The target was VapC, a bacterial ribonuclease, and the sequence used here may represent just one domain of it. The site was a mostly helical surface, with loops alongside and a mixture of nonpolar and polar side chains.

The target sequence was: MIAEAFLDTNILLYACSAAPDDAEKKARATDLILTTRFALSSQVLQEFIANALRKPALGISESGIDATLELATHAPVKPVDLELIIRAVALRRRFQISHWDATIVAAAQALGCETLYSEDLSHGQDFEGLRVINPFL

The starting design, a helical minibinder of 69 residues, was: SYRARVRREADEIVARARATIADPDATPQEKNDMQVALVFFRAGRQEVFTQADVNLVRRLFNQLEAAKQ

Folding the sequences together gives this model.
């Protein structure tokens, strides 16, 4: 499987959200999922599940979790192993971002993605050939 | 075959989506669950989705937007 782009956790959260305030971002995230060859990581999936359970206002049901796991069977999913964590520590130090953001970047780089779709990282930032796009701007 | 099996699975989820769209008592949560399921199933299996299936995705999303207002 070849992936062009990596999806950060918020893309999945917005695509699944039933919250009325999220409708515009839900539409954009849904379009992105339907139109890109994307990749994910085990961290993204874990963060998605944790947020779905912790934030009932999002209205993400167990059905939404099941659908997301089924979607993930059709995409590359980078495991977070020790080698990736070591790379993330180096990225955190070099770029002065949070460790969790650095782990997302490390996973996208390891999969060879050219684009990272993220709301939380700086739009336009380049991580050694990986470019961040905030799709909600 | 793989394609035939996936088409049968698509037929099942499309039938559920049609029922949800037609149900005047379907809640916004039920519509959201159905929209997510249909979109995410489609995203992994686009080659078996017909144009009619694609139009159902759009119709369901439109019902969700209308309910917000």
């Amino acid at each position: 499987m070849i992936a062009e782009a990596f999806l950060d956790t918020n893309i999945l959260l917005y695509a699944c959200s039933a919250a009325p305030d999220d409708a515009e971002k839900k539409a954009r995230a849904t379009d992105l999922i339907l139109t890109t060859r994307f990749a994910l990581s085990s961290q993204v999936l874990q963060e998605f599940i944790a947020n779905a359970l912790r934030k009932p206002a999002l209205g993400i049901s167990e059905s939404g979790i099941d659908a997301t796991l089924e979607l993930a069977t059709h995409a590359p999913v980078k495991p977070v192993d020790l080698e990736l964590i070591i790379r993330a520590v180096a990225l955190r130090r070099r770029f002065q971002i949070s460790h969790w953001d650095a782990t997302i970047v490390a996973a996208a780089q390891a999969l060879g993605c050219e684009t990272l779709y993220s709301e939380d990282l700086s739009h336009g930032q380049d991580f050694e050939g990986l470019r961040v796009i905030n799709p909600f701007l | 075959s793989y394609r035939a099996r996936v088409r049968r699975e698509a037929d099942e989820i499309v039938a559920r989506a049609r029922a949800t769209i037609a149900d005047p008592d379907a809640t916004p949560q039920e519509k959201n669950d159905m929209q997510v399921a249909l979109v995410f199933f489609r995203a992994g299996r686009q080659e078996v989705f017909t144009q009619a299936d694609v139009n159902l995705v759009r119709r369901l999303f439109n019902q969700l937007e209308a309910a917000k207002q």

The binder's second helix lay across target Cys16, Ile33, Leu34 and Leu71, with its third helix near target Ala27. All structures and binding effects here were computed, and none was checked by experiment.

We began with the starting design as the current lead and a variant combining D33Y, G44H and F61V. Binder Asp33 had hydrogen-bonded to target Ser61, the Gly44 backbone to target His74, and Phe61 had rested against target Ala27. The combination was predicted to diminish binding greatly. No reliable bound arrangement emerged, so the contacts could not reveal which replacement was responsible.

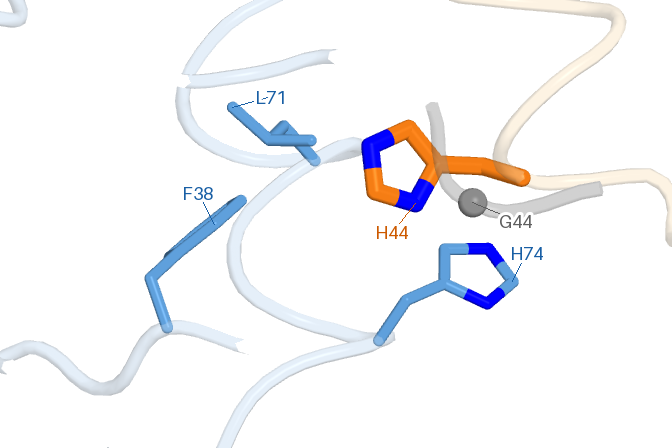
G44H is laid onto the earlier pose, with the old residue gray, the new one orange, and target Phe38, Leu71 and His74 blue. Dashes in these pictures mark polar contacts in a single prediction; the description keeps to bonds found in a majority of the models.

Next came V39F and L64G. Binder Val39 had sat against target Thr30 and Leu34, while Leu64 had only grazed target Lys26. The calculation strongly disfavored the pair and could not place the binder with confidence. Phenylalanine may have been too bulky, or glycine may have destabilized the third helix.

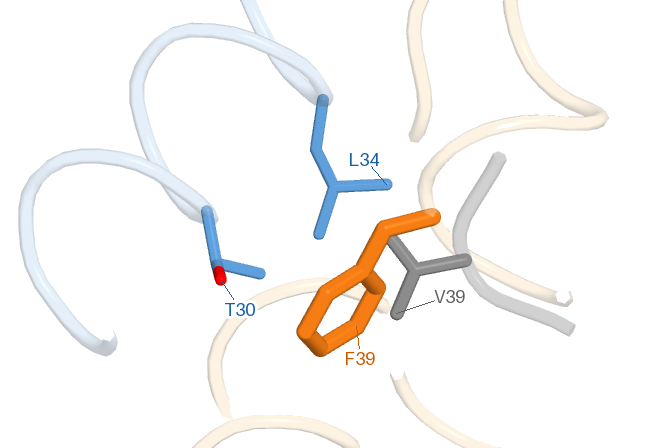
V39F is shown with target Thr30 and Leu34.

Another variant brought together A43P, R45H and R58Q. Binder Ala43 had lightly touched target Ile33, Leu34 and Leu71. Arg45 had formed a salt bridge with target Glu70 and both bonded to and leaned on target His74, whereas Arg58 had no regular partner. This set was predicted to boost binding and became the current lead.

Pro43 nestled against target Ile33, Phe38 and Leu71, and Gln58 hydrogen-bonded to target Asp31. His45 kept only a faint contact with target His74, and binder Gln46 lost its bond to the target Leu34 backbone. The new contacts may have outweighed those losses, though no replacement could be credited alone.

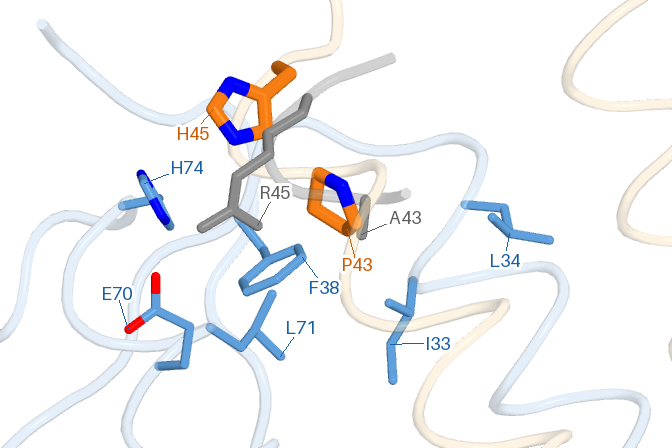
A43P and R45H are shown with target Ile33, Leu34, Phe38, Glu70, Leu71 and His74.

On that background came D33Y, V54A and F61V. Binder Asp33 had bonded to target Ser61 and Ser63, Val54 had brushed target Leu34, and Phe61 had covered target Lys26, Ala27 and Thr30. The variant was predicted to be highly deleterious, and its position on the target was uncertain. D33Y and F61V had now fared badly together twice, suggesting that the small hydrogen-bond acceptor, the broad aromatic ring, or both mattered.

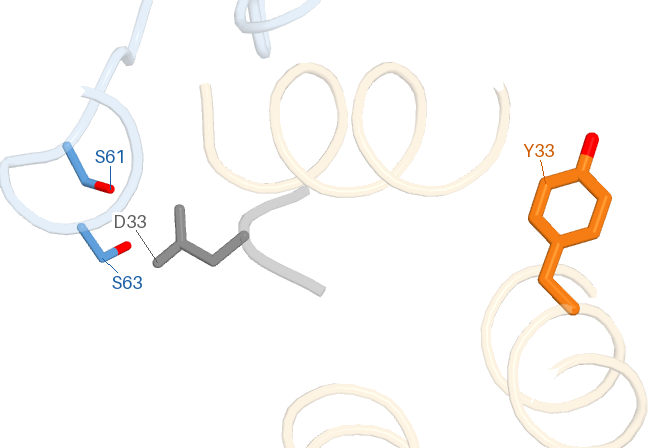
D33Y is laid onto the earlier pose beside target Ser61 and Ser63.

Then we came to D11E and Q46R. Binder Asp11, in the first helix, had made no lasting target contact, and Gln46 had bonded to the backbone of target Thr36. The pair was predicted to diminish binding. Glu11 stayed out of the interface, Arg46 bonded to the target Leu34 backbone, and binder Val39 gained contact with target Ile33. Those contacts did not explain the decline.

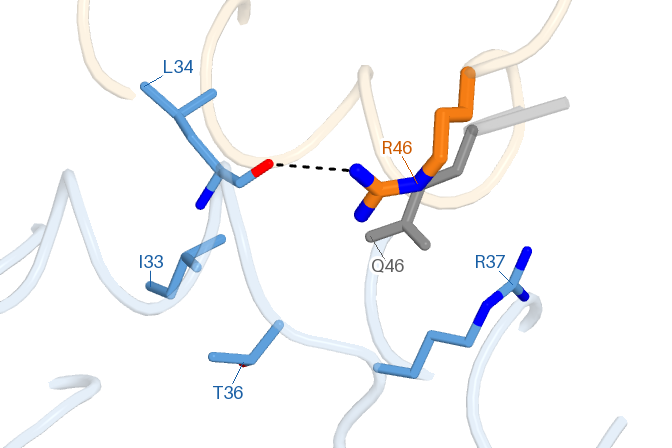
Q46R is shown with target Ile33, Leu34, Thr36 and Arg37.

The following variant carried Q29R, D33Y and F40H. Binder Gln29 had bonded to the backbone of target Gly59, and Asp33 to target Ser61 and Ser63. Phe40 had occupied a largely nonpolar pocket formed by target Ala15, Cys16, Ile33, Ala67, Thr68 and Leu71. These replacements were heavily disfavored by the calculation, which found no dependable complex. A polar histidine plausibly suited the pocket poorly, but D33Y was again present and Q29R could also have contributed.

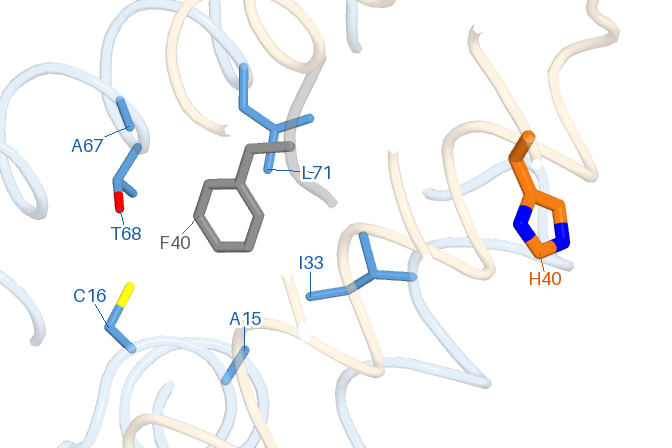
F40H is laid onto the earlier pose among target Ala15, Cys16, Ile33, Ala67, Thr68 and Leu71.

N32M, V39T and F40E altered the same helix. Binder Asn32 had bonded to target Lys26 and the Cys16 backbone while touching Ala18. Val39 had met target Thr30 and Leu34, and Phe40 had filled its pocket. Together they were predicted to diminish binding sharply, leaving no trustworthy placement. Methionine could not reproduce asparagine's hydrogen bonds, and burying a hydroxyl and a negative charge against nonpolar surface was probably costly.

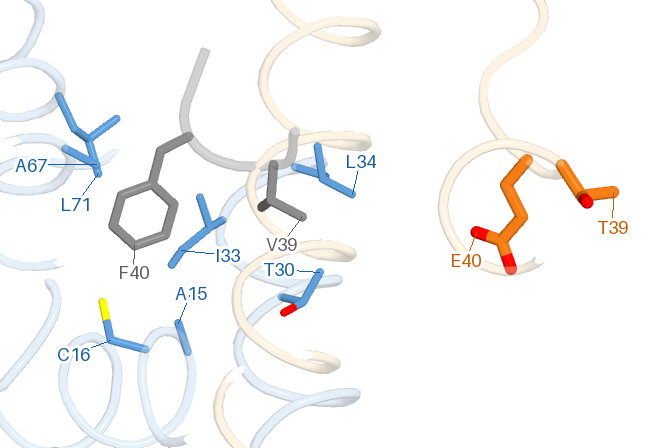
F40E and V39T are laid onto the earlier pose near target Cys16, Thr30, Ile33, Leu34 and Leu71.

Now consider A4E, P43A and Q46R. Binder Ala4 had no steady partner, Pro43 had contacted target Ile33, Phe38 and Leu71, and Gln46 had bonded to the target Thr36 backbone. This variant was predicted to be beneficial and took over as the current lead.

The restored Ala43 touched target Ile33, Arg46 bonded to the target Leu34 backbone, and the binder's Gly44 backbone regained its bond to target His74. Removing proline may have relaxed the helix. Since Q46R had also appeared in a disfavored variant, arginine was no general explanation for the gain.

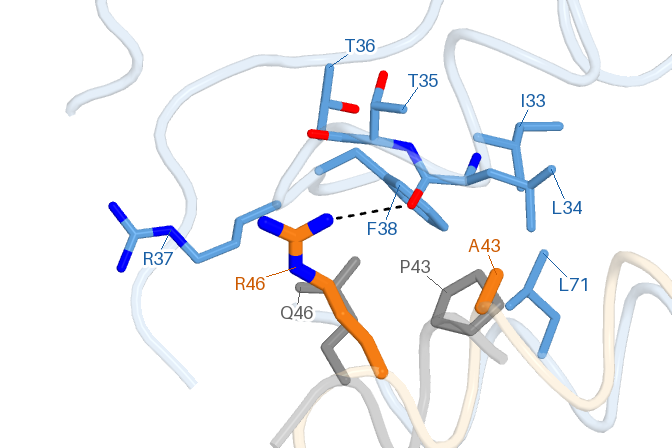
Q46R and P43A are shown with target Ile33, Leu34, Thr36, Phe38 and Leu71.

From there, a variant introduced F40L, A43L and R46K. Binder Phe40 had held the pocket, Ala43 had adjoined target Ile33, and Arg46 had bonded to the target Leu34 backbone. The calculation strongly disfavored this set, and the binding geometry was unresolved. Each replacement preserved its chemical class, so shape probably mattered: leucine might have underfilled the pocket or crowded position 43.

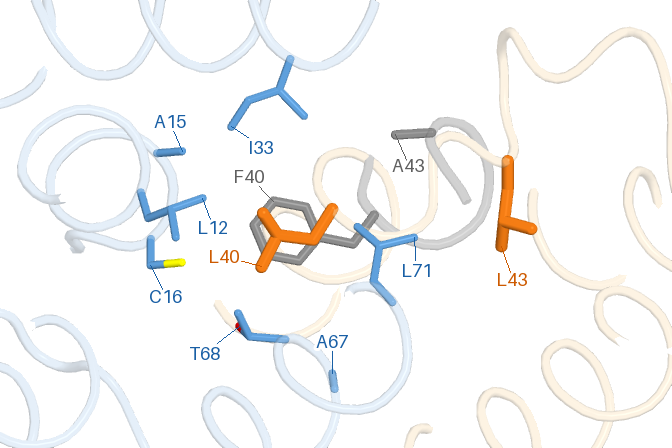
F40L and A43L are shown with target Leu12, Ala15, Cys16, Ile33, Ala67 and Leu71.

R42E, A43F and K68R followed. Binder Arg42 had skimmed target Leu34, Ala43 had met target Ile33, and Lys68 had stood near the likewise positive target Lys26. The predicted effect was severely deleterious, with no convincing bound model. Crowding at position 43 was again a possibility, although the charge reversal at 42 was another, and arginine at 68 would not have removed any repulsion.

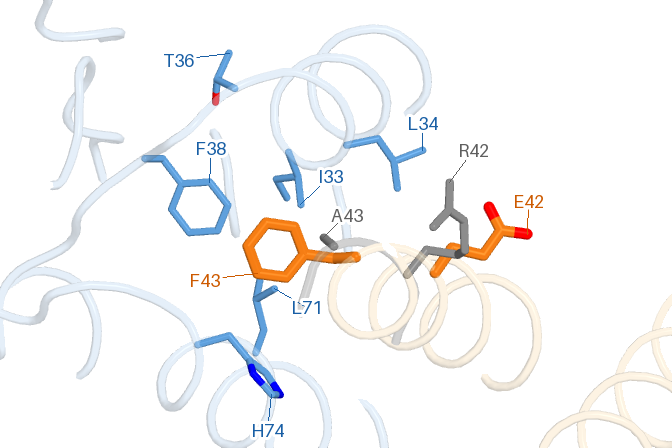
A43F and R42E are shown with target Ile33, Leu34, Phe38, Leu71 and His74.

The next pair was R42F and L56Q. Binder Arg42 had made only glancing contact with target Leu34, and Leu56 had no persistent target contact. The calculation favored this variant, making it the current lead. Phe42 still only grazed target Leu34 and Gln56 found no partner, but binder Ala43 now settled against that leucine too. A subtle shift in helix packing was possible, though the contacts offered little explanation.

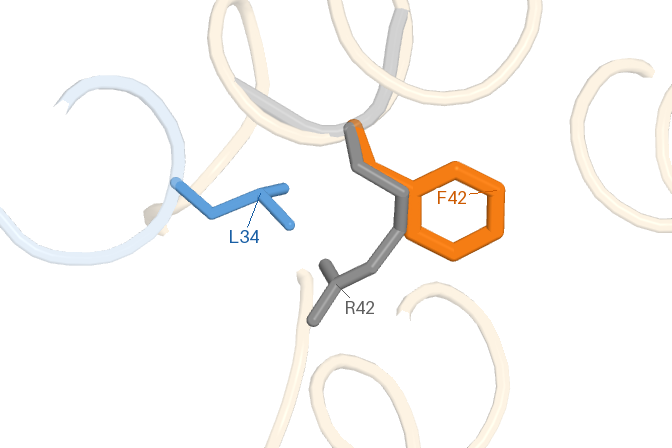
R42F is shown beside target Leu34.

We then turned to Q35T, G44H and V57L. Binder Gln35 had lain against target Lys26, the Gly44 backbone had bonded to target His74, and Val57 had touched target Leu34. These replacements were predicted to diminish binding greatly.

His44 kept the backbone bond and added contacts with target Glu70 and His74, and Leu57 still met target Leu34. However, Thr35 scarcely reached target Lys26, binder Ala43 parted from target Leu34, and Gln58 lost its bond to target Asp31. The larger residues may have gained local contact at the expense of the wider fit.

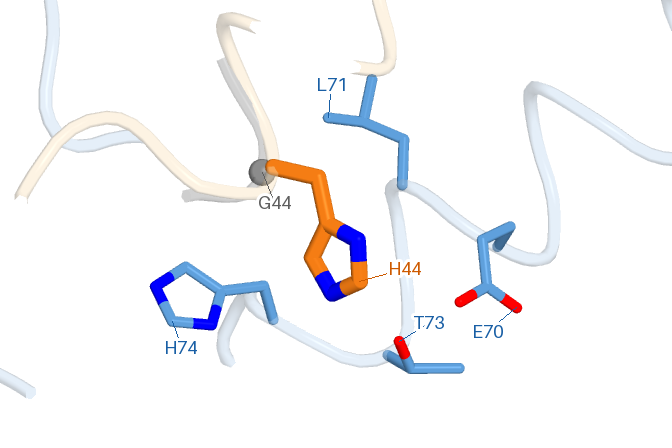
G44H is shown with target Glu70, Leu71, Thr73 and His74.

Another combination was V36I, F40R and R46S. Binder Val36 had touched target Cys16, Phe40 had sat in the pocket, and Arg46 had bonded to the target Leu34 backbone. It was predicted to be deleterious. Ile36 additionally reached target Gly64, while Ser46 had no stable contact. Arg40 lay along target Ala67 and Leu71 and formed a salt bridge with Glu70, which apparently did not repay the vacated pocket surface and lost backbone bond.

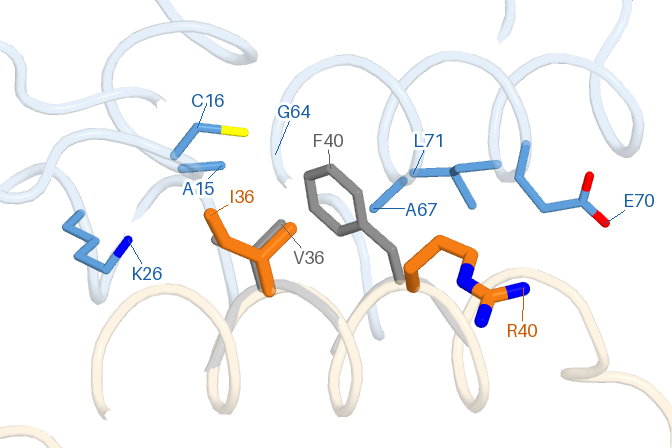
F40R and V36I are shown with target Ala15, Cys16, Gly64, Ala67, Glu70 and Leu71.

V36P, V39M and F61L exchanged nonpolar residues. Binder Val36 had contacted target Cys16, Val39 target Thr30 and Leu34, and Phe61 target Lys26, Ala27 and Thr30. The calculation disfavored the variant.

Pro36 kept its contact, and binder Asp33 and Gln35 gained hydrogen bonds. Met39 reached target Ala15, but binder Phe40 lost that contact, Ala43 left target Leu34, and Leu61 only brushed the target. Reduced packing, or helix strain from proline, may have outweighed the gains.

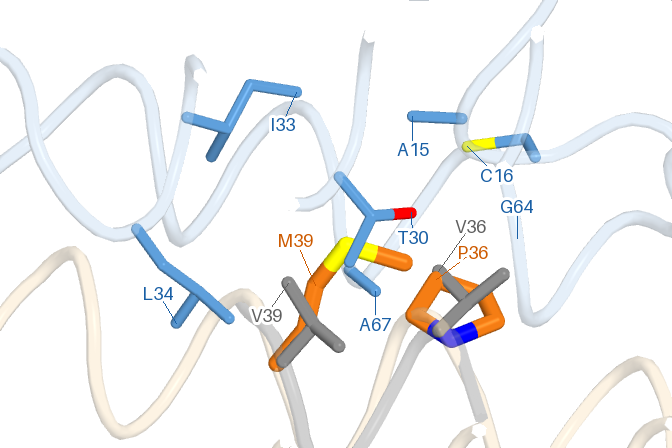
V39M and V36P are shown with target Ala15, Cys16, Thr30 and Leu34.

Then came A37D and Q58R. Binder Ala37 had lacked a regular partner, and Gln58 had hydrogen-bonded to target Asp31. The pair was predicted to be roughly neutral, so the current lead stayed. Arg58 formed a salt bridge with target Asp31, Asp37 grazed target Ala67, and binder Asp33 gained a bond to target Ser63, while Ala43 lost target Leu34. These changes may have cancelled, and an exposed salt bridge often adds little in water.

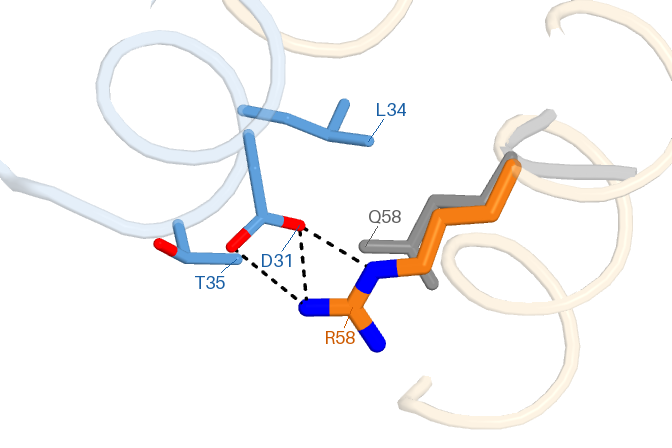
Q58R is shown with target Asp31, Leu34 and Thr35.

V57I and Q58L changed neighbors in the binder's third helix, where Val57 had touched target Leu34 and Gln58 had bonded to target Asp31. Predicted binding was essentially unchanged, and the pair was not kept. Both new side chains rested on target Leu34, and binder His45 settled against target His74. Added packing may have compensated for the missing hydrogen bond.

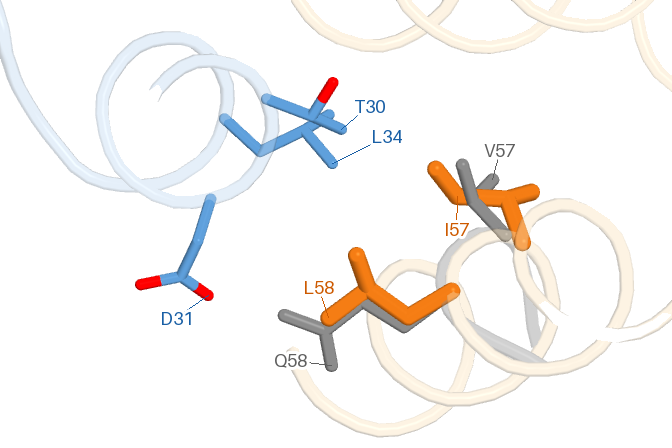
Q58L and V57I are shown with target Thr30, Asp31 and Leu34.

The best design overall was therefore the one reached with R42F and L56Q, which also carried A4E, R45H, Q46R and R58Q. The calculation favored it strongly over the start and modelled its interface with confidence.

Its sequence was: SYRERVRREADEIVARARATIADPDATPQEKNDMQVALVFFFAGHREVFTQADVNQVQRLFNQLEAAKQ

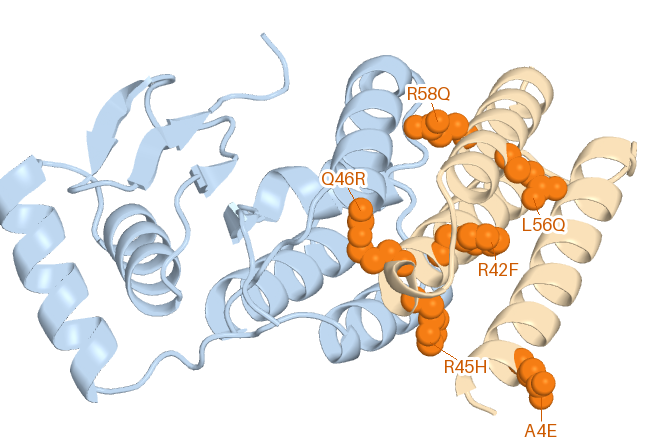
The final complex is shown with the target pale blue, the binder pale orange, and side chains that differ from the start as orange spheres.

So what did this target want? The predictions favored a nonpolar center on the binder's second helix: phenylalanine at 40 in the pocket, compact valines at 36 and 39, and a small residue at 43 beside target Ile33 and Leu34. From the third helix, Val57 and aromatic Phe61 extended that surface. Around it, they favored hydrogen bonds from the amides of binder Gln29 and Asn32, the carboxylate of Asp33, the Gly44 backbone and Arg46. Binder position 58 appeared more forgiving, accommodating glutamine, arginine or leucine.

The predictions argued against variants with polar, charged or smaller residues at binder position 40, bulky ones at 33, 39, 43 or 44, or no ring at 61. Because replacements always came in groups, each preference remained an inference, but every predicted gain left Asp33, Val39, Phe40, Gly44 and Phe61 in place.